# Tuning a nanobody against a charged helical surface

A surface crowded with charges poses an awkward chemical problem. Every charged group that a binder covers gives up some contact with water, and a salt bridge may or may not repay that cost. The target here, a DUF1090 domain-containing protein from Betaproteobacteria, presents such a site: helices rich in aspartate and glutamate, interspersed with arginines and hydrophobic residues.

Target sequence: MKRSVWCLSAVLSVMALPAWADNPACQYRAAEIQNQINYARQHGNVHRERGLERALANVQMHCRDADLLRDVQEDIREQEEDIQERLDEIAEKRAEGRQDKVEKLEKKLERDRAKLEQLQDELKELQALGAQ

Starting nanobody (VHH): EVQLQASGGGFVQPGGSLRLSCAASGATSDINHMGWFRQAPGKEREFVSAISTSGRGRHYYADSVKGRFTISRDNSKNTVYLQMNSLRAEDTATYYCAWSTRGVRGGYYDYWGQGTQVTVSS

A model of the two together, with the target as the first chain:
């Protein structure tokens, strides 16, 4: 039946951006913000809705895929620096014999490393969306 | 629901100073940077300054304001301050605060406040 194939194909195609789209990662991000606007409106969250409308306008007017890449790459660099600072602090507290501090810092380091992995995955996602 | 309120704008003569503040309410655990932008009539919105919420609290400034503006944050109150010294006519703009989930300059500023007017007139 032509209707069954058309309906399934059309639904899946709505979620994909064309490969030739201008700033495709920005366009994907605009769609994400629109979904959040719809959610806020549906739940009567007027202040969140208004803030998201400003965010959407900012993306539509100013977003460039290169800027999204740069922002995530900058966050990766910041996180790598934060991890190194944590490692230095751990070494310092270990040398002072403060094992109680070392244990707390090691738990923070574990969270820091997980965040770095999340940022690296996000960079790959942007590249997969076609960001250059 | 995050709501940002910017305040502290006004009229000053060239060479004067103003202190802007931006207070936030609501859950903010995913906020990565807090920033200031400005927009003059007929011009595009431009980045002014930002501060990170983690680590040692890295500070970022646009070249046009370095040495004149100082950003700071009170982590206990989710409030960001912009001390603006040595103001010039070209600093005249509506100033907006915004909070980013990623980076300092671009498209991840998901939370925006209402603007506050700064006018530097000679």
């Amino acid at each position: 039946m032509k209707r069954s194939v058309w309906c399934l194909s059309a639904v899946l195609s709505v979620m994909a951006l064309p490969a030739w789209a201008d700033n495709p990662a920005c366009q994907y991000r605009a769609a994400e913000i629109q979904n959040q606007i719809n959610y806020a409106r549906q739940h009567g969250n007027v202040h969140r809705e208004r803030g998201l409308e400003r965010a959407l306008a900012n993306v539509q007017m100013h977003c460039r895929d290169a800027d999204l890449l740069r922002d995530v790459q900058e966050d990766i660099r910041e996180q790598e620096e934060d991890i190194q600072e944590r490692l230095d602090e751990i070494a310092e507290k270990r040398a002072e014999g403060r094992q109680d501090k070392v244990e707390k810092l090691e738990k923070k380091l574990e969270r820091d490393r997980a965040k770095l992995e999340q940022l690296q995955d996000e960079l790959k996602e942007l590249q997969a969306l076609g960001a250059q | 629901e995050v709501q940002l309120q910017a305040s502290g704008g006004g009229f000053v003569q060239p060479g004067g100073s103003l202190r802007l503040s931006c207070a936030a309410s609501g859950a903010t655990s995913d906020i990565n940077h807090m920033g200031w932008f400005r927009q003059a009539p007929g011009k595009e919105r431009e980045f002014v300054s930002a501060i990170s919420t983690s680590g040692r609290g890295r500070h970022y400034y646009a070249d046009s304001v370095k040495g004149r503006f100082t950003i700071s944050r009170d982590n206990s109150k989710n409030t960001v301050y912009l001390q603006m010294n040595s103001l010039r006519a070209e600093d005249t703009a509506t100033y907006y605060c915004a909070w980013s989930t990623r980076g300092v300059r671009g498209g991840y500023y998901d939370y925006w406040g209402q603007g506050t007017q700064v006018t530097v007139s000679s």

Nothing here is measured in a laboratory; structures and outcomes alike are computed. Residues are numbered sequentially along each chain, without an antibody numbering scheme. Each mutant is made from and compared with the baseline, the best design up to that point.

## 1. Gly106Thr

Threonine at position 106 in the binder's CDR3 is predicted to impair binding. The original glycine hydrogen-bonds through its backbone to target Asp71, whereas the mutant has no reliable placement on the target. The loop may need glycine's small size or conformational freedom to make that bond.

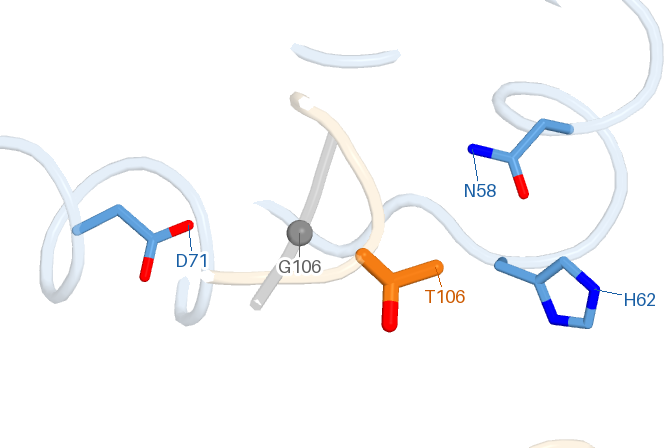
Gly106Thr near target Asn58, His62 and Asp71, with the old side chain gray, the new one orange and target residues blue. The close-ups each come from a single predicted structure, whose polar contacts are dashed; only those that persist from model to model count as bonds in the text.

## 2. Gly55Arg

This CDR2 mutant ranks about the same as the baseline and is not kept. Gly55 only grazes target Asp82, while arginine forms salt bridges with target Glu85 and Glu89. However, it also approaches the like-charged target Arg86, and the binder's His33 and Arg58 lose hydrogen bonds to target Glu78, with Arg58 also losing its bridge to Asp82. Gains and losses plausibly cancel.

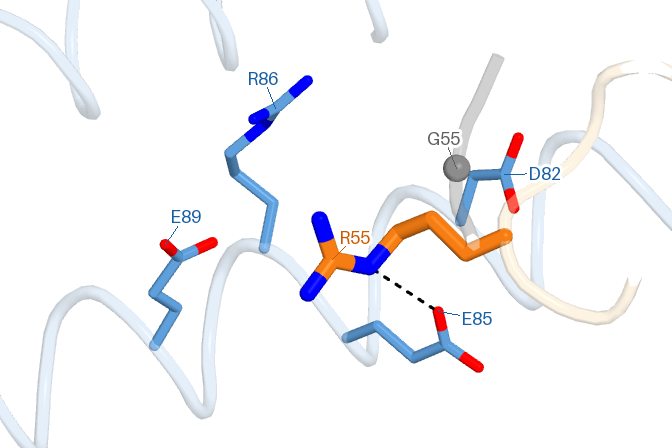
Gly55Arg with target Asp82, Glu85, Arg86 and Glu89.

## 3. Arg102Asn

The modelled interface deteriorates sharply with asparagine at this CDR3 position. Arg102 lies against target Leu119 and forms a salt bridge with target Glu122, using both its hydrocarbon stem and its charged tip. Asparagine is shorter and neutral, which may be why no dependable binding arrangement emerges.

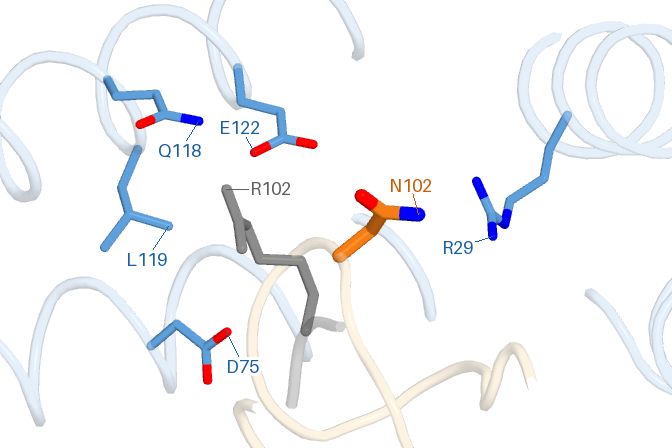
Arg102Asn laid onto the earlier design's pose, with target Asp75, Leu119 and Glu122.

## 4. Gly103Leu

Leucine at CDR3 position 103 ranks worse. Glycine's backbone hydrogen bond to target Asp75 gives way to side-chain contact with target Gln118 and Leu119, and the binder shifts. Its Ser54 gains a hydrogen bond to target Lys115, but its His33 and Arg105 lose theirs to target Glu78 and Asp71. The new packing seems a poor exchange for the original alignment.

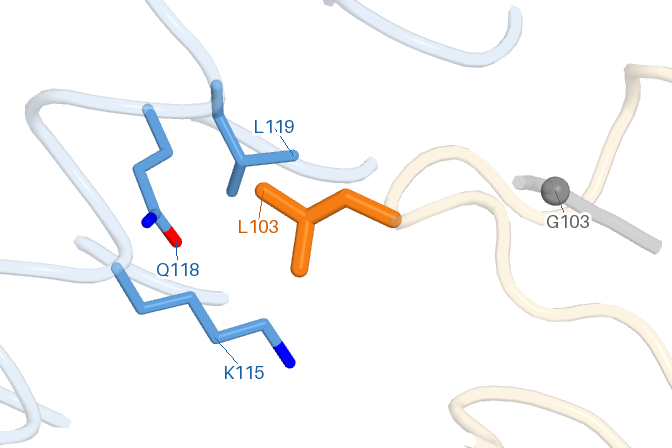
Gly103Leu with target Lys115, Gln118 and Leu119, the old binder laid onto the new pose.

## 5. Arg102Leu

The Arg102Leu mutation is predicted to weaken binding greatly, and the complex has no convincing arrangement. Leucine could in principle mimic arginine's contact with target Leu119, but it cannot form the salt bridge to target Glu122. Hydrophobic character alone appears insufficient here.

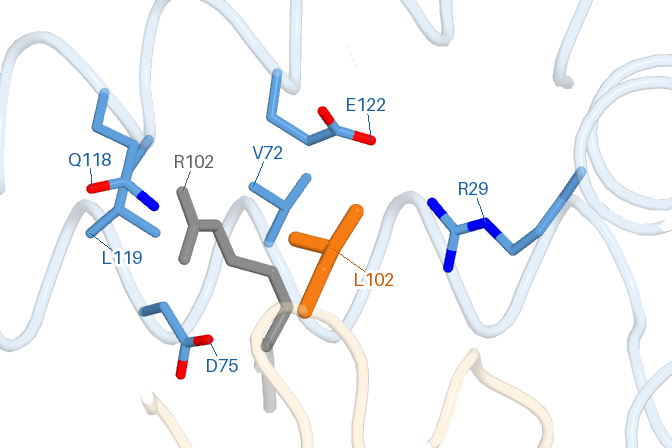
Arg102Leu with target Asp75, Gln118, Leu119 and Glu122.

## 6. Asp110Met

Methionine at CDR3 position 110 is predicted to improve binding. Aspartate's salt bridge to target Arg29 is replaced by packing against target Ile33 and Ala55. Covering this nonpolar patch with a flexible hydrophobic side chain is probably worth more than an ion pair that competes with water. Met110 joins the baseline.

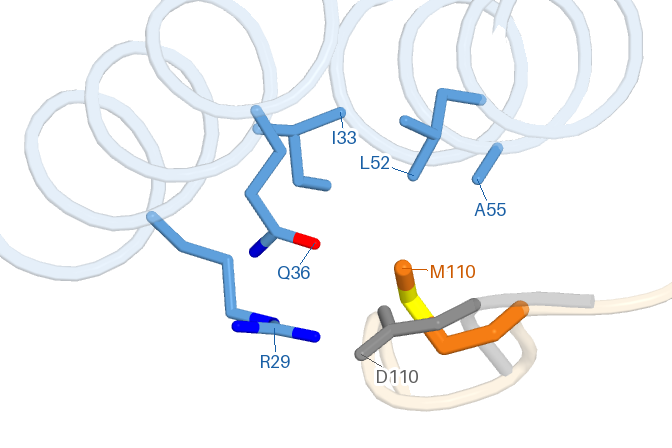
Asp110Met with target Arg29, Ile33, Leu52 and Ala55.

## 7. Arg56Lys

With lysine at CDR2 position 56, the modelled interface improves. Arg56 rests against target Glu85 and forms a salt bridge with it, yet lysine makes no persistent target contact. Elsewhere, binder Arg105 gains contact with target Asp67. These changes do not clearly explain the gain, though they suggest that the Glu85 bridge is dispensable. Lys56 is carried forward alongside Met110.

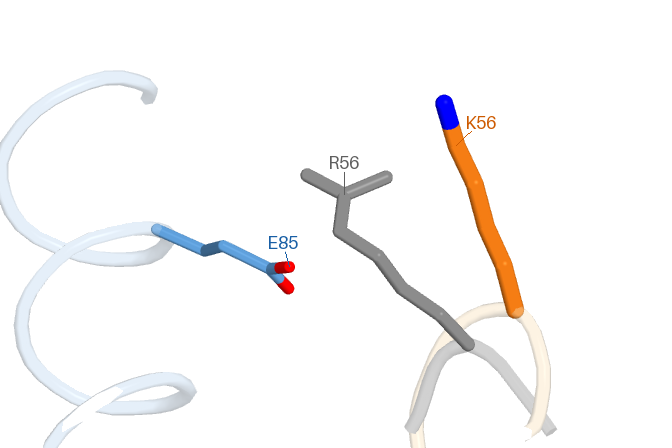
Arg56Lys with target Glu85.

## 8. Tyr108Met

This CDR3 mutant ranks far worse. Tyr108 nestles among target Arg29, Leu68, Asp71 and Val72. Methionine instead meets target Ile33 and Ala55, the patch that binder Met110 covers in the baseline, as the whole binder moves. Binder Asn32 and His33 lose their hydrogen bonds to target Asp75 and Glu78. The broad aromatic ring may help hold the loop in register.

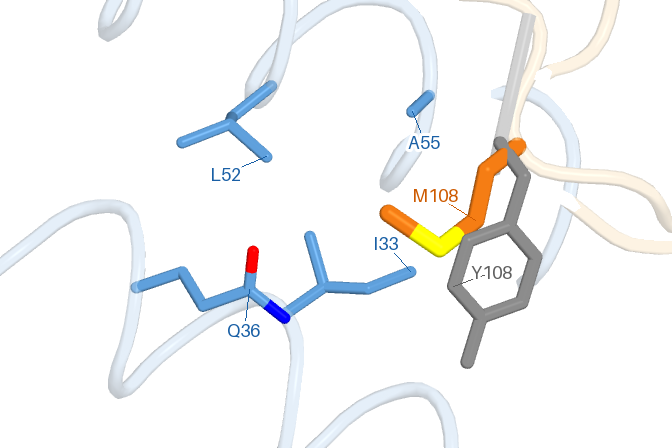
Tyr108Met with target Ile33, Gln36, Leu52 and Ala55, the old binder laid onto the new pose.

## 9. His33Arg

Arginine at position 33 in CDR1 is predicted to be very harmful. Histidine hydrogen-bonds to target Glu78, and arginine forms salt bridges with both Glu78 and Asp75. That looks attractive in isolation, but binder Asn32 loses its bond to Asp75 and binder Arg102 comes away from target Leu119. The longer side chain may disrupt neighbors that already fit this acidic stretch.

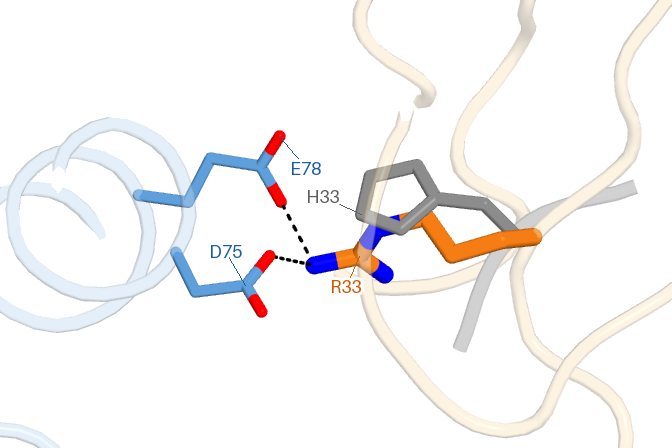
His33Arg with target Asp75 and Glu78.

## 10. Gly106Leu

Placing leucine at position 106 is predicted to impair binding severely. Where glycine provides a backbone hydrogen bond to target Asp71, the mutant yields no trustworthy complex. Leucine lacks threonine's hydroxyl and branches farther from the backbone, so the shared difficulty is probably the loss of glycine itself.

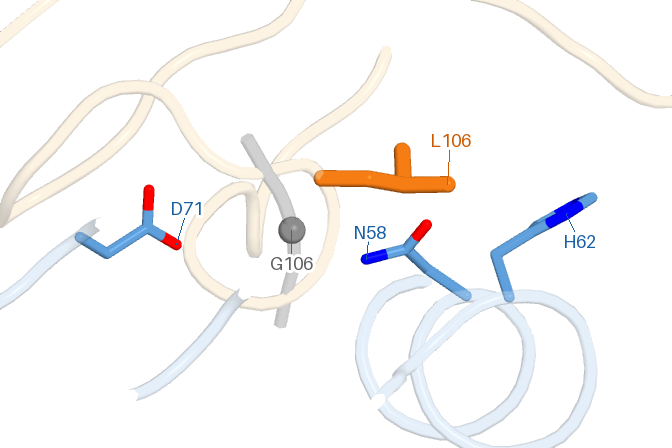
Gly106Leu laid onto the earlier design's pose, with target Asn58, His62 and Asp71.

## 11. Gly103Ser

The Gly103Ser mutant ranks far below the baseline. Glycine's backbone bonds to target Asp75, but with serine the binder's placement becomes uncertain. Since serine is small and polar, bulk alone is an unlikely explanation. The position may require a backbone conformation that glycine adopts most easily.

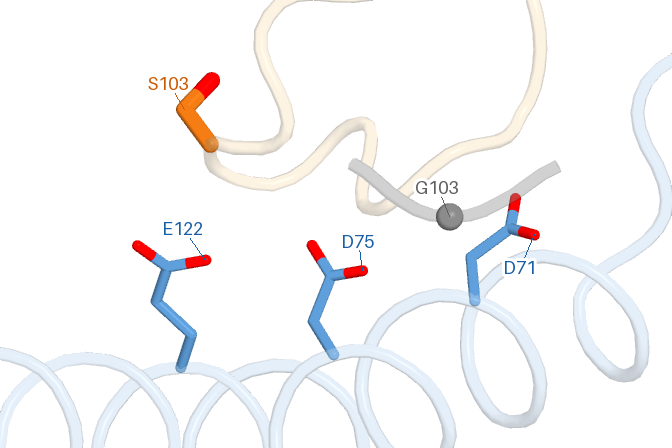
Gly103Ser laid onto the earlier design's pose, with target Asp71, Asp75 and Glu122.

## 12. Arg102Lys

Lysine at position 102 is predicted to be harmless, with no clear gain, so the baseline keeps arginine. Arg102 contacts target Asp75 and Leu119 and pairs with Glu122. Lysine instead pairs with target Glu32, close to the like-charged target Arg29, in a shifted pose where binder Lys56 reaches target Asp82.

Set beside asparagine and leucine, this suggests that a long, positive side chain matters here, although it need not keep the same partner.

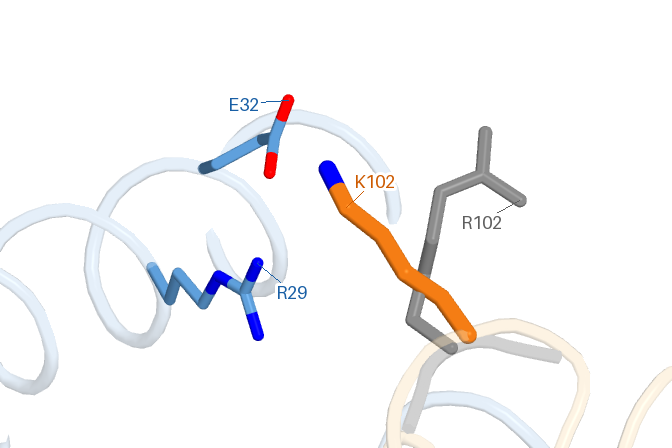
Arg102Lys with target Arg29 and Glu32, the old binder laid onto the new pose.

## 13. Gly106His

Histidine at position 106 makes the modelled interface deteriorate badly. The backbone hydrogen bond moves from target Asp71 to target Arg70, against which the new residue also rests. The binder shifts, and its framework Arg45 loses contact with target Asn58 and His62. Three chemically different replacements now point to a need for glycine.

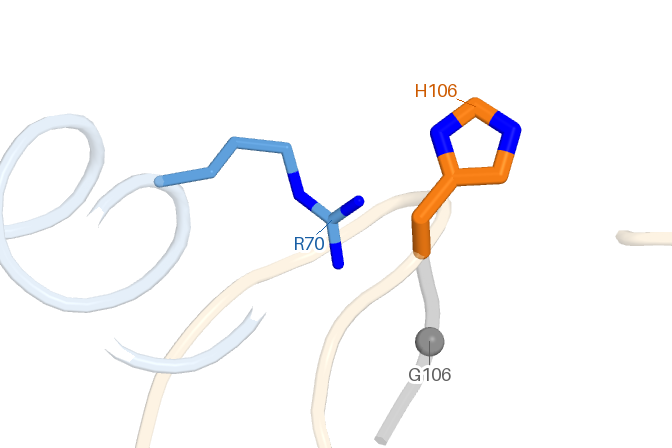
Gly106His with target Arg70, the old binder laid onto the new pose.

## 14. Ser54Arg

This CDR2 mutation is predicted to weaken binding. Serine's hydrogen bond to target Asp82 becomes a salt bridge, but the arginine also sits near the positive target Lys115. The pose changes, bringing binder Arg58 near target Arg77 and costing binder Asn32 and His33 their hydrogen bonds. A small neutral donor apparently suits this mixture of charges better.

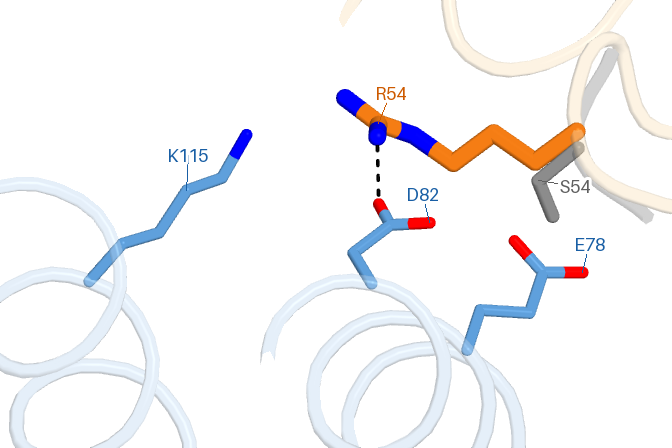
Ser54Arg with target Glu78, Asp82 and Lys115, the old binder laid onto the new pose.

## 15. Tyr108Gly

Removing the side chain at position 108 ranks worse. Tyrosine's packing against target Arg29, Leu68, Asp71 and Val72 dwindles to a glancing contact with Asp71. Binder Arg58 gains a salt bridge to target Glu85, which apparently does not compensate. Both replacements support a role for the ring, although the milder penalty with glycine shows that lost volume cannot be the whole explanation.

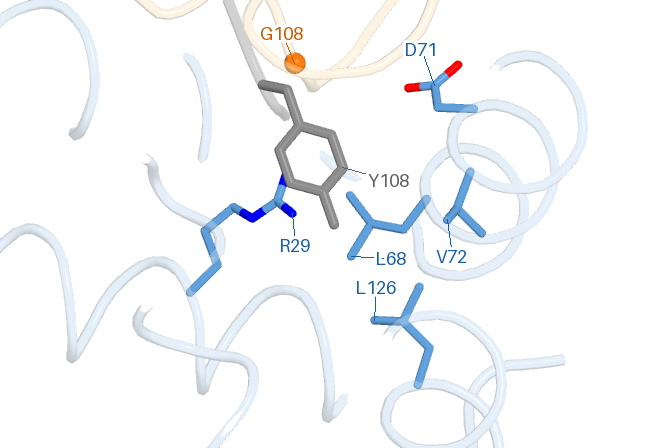
Tyr108Gly with target Arg29, Leu68, Asp71, Val72 and Leu126.

## 16. Tyr109Thr

Threonine at CDR3 position 109 is predicted to be harmful. Tyr109 only brushes target Ala55 and Asn58, and threonine still brushes Ala55, so little changes directly. However, the neighboring binder Met110 loses contact with target Ile33. The tyrosine may therefore help by supporting the loop's shape.

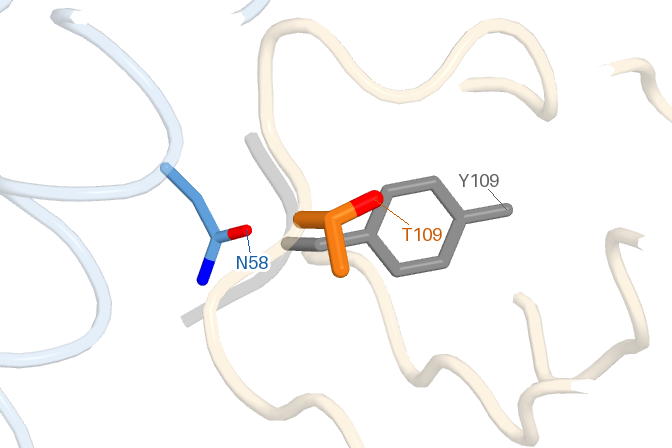
Tyr109Thr with target Asn58.

## 17. Met110Gly

The modelled interface deteriorates when glycine replaces Met110. A backbone hydrogen bond to target Arg48 appears, but the packing against target Ile33 and Ala55 is gone, as are binder Arg45's contacts with target Asn58 and His62. This suggests that methionine contributes through its own side chain, beyond simply removing aspartate's charge.

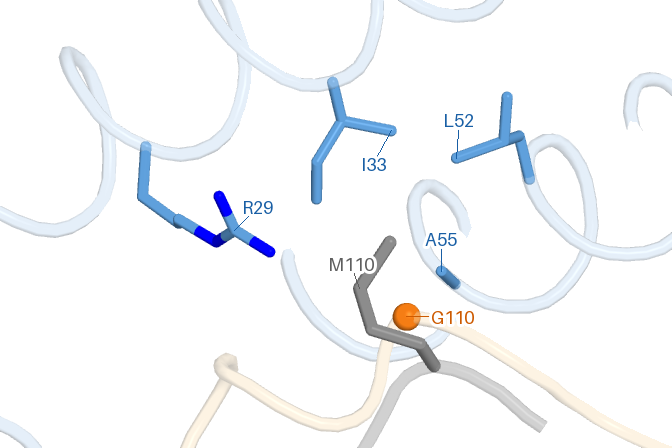
Met110Gly with target Arg29, Ile33, Leu52 and Ala55.

## 18. Gly103Phe

Phenylalanine at position 103 is predicted to weaken binding drastically. The baseline's backbone hydrogen bond to target Asp75 has no counterpart that can be assessed, because the mutant finds no credible placement. Together with leucine and serine, this suggests that the loop tolerates side chains poorly here, whatever their size or polarity.

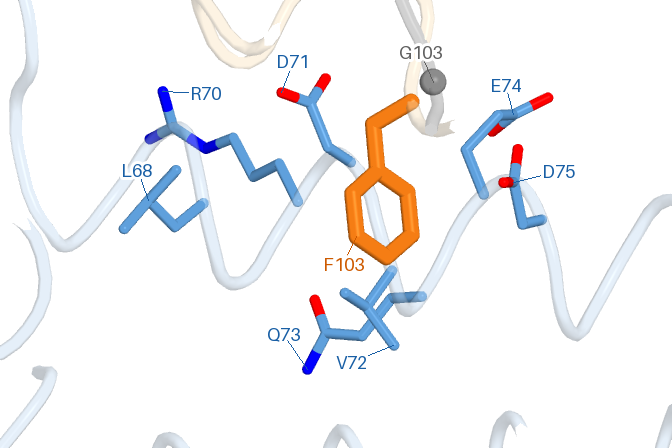
Gly103Phe laid onto the earlier design's pose, with target Asp71, Val72, Glu74 and Asp75.

## The resulting design

The best design overall carries Asp110Met and Arg56Lys. It ranks far better than the starting nanobody, and its predicted interface is moderately confident.

Final sequence: EVQLQASGGGFVQPGGSLRLSCAASGATSDINHMGWFRQAPGKEREFVSAISTSGKGRHYYADSVKGRFTISRDNSKNTVYLQMNSLRAEDTATYYCAWSTRGVRGGYYMYWGQGTQVTVSS

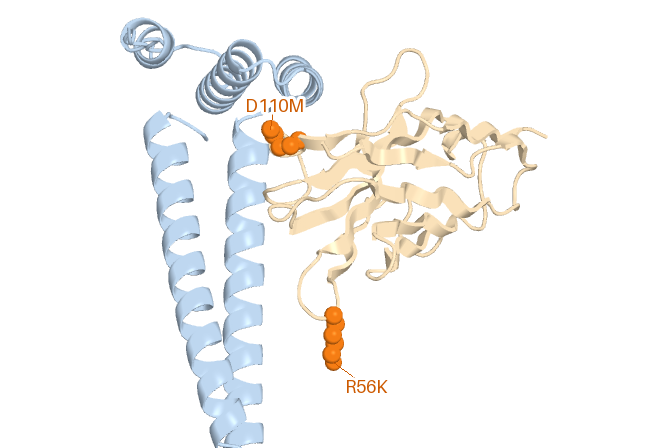
The whole final complex, with the target pale blue, the binder pale orange and the side chains that differ from the start as orange spheres.

## What this target wants from a binder

The predictions favor a CDR3 that lays its backbone against the acidic helix, with binder residues 103 to 106 hydrogen-bonding to target Asp75 and Asp71. Glycine is preferred at 103 and 106 over every alternative tried. Binder position 102 favors a long, positive side chain, with arginine reaching target Leu119 and Glu122.

Packing matters alongside this polar network. The predictions favor tyrosine at 108 against target Arg29, Leu68, Asp71 and Val72, methionine at 110 over target Ile33 and Ala55, and tyrosine at 109, probably as a support.

Outside CDR3, the modelled preferences are histidine at 33 for target Glu78, serine at 54 for target Asp82, and lysine over arginine at 56. Binder Asn32, Arg45, Arg58 and Tyr60 also make polar contacts, though their importance is not tested by mutation.

The predictions argue against replacing those two CDR3 glycines, trimming the packing side chains, or adding arginine merely because an acidic residue is nearby. At binder positions 33, 54 and 55, new salt bridges come with lost contacts elsewhere and no predicted gain in binding.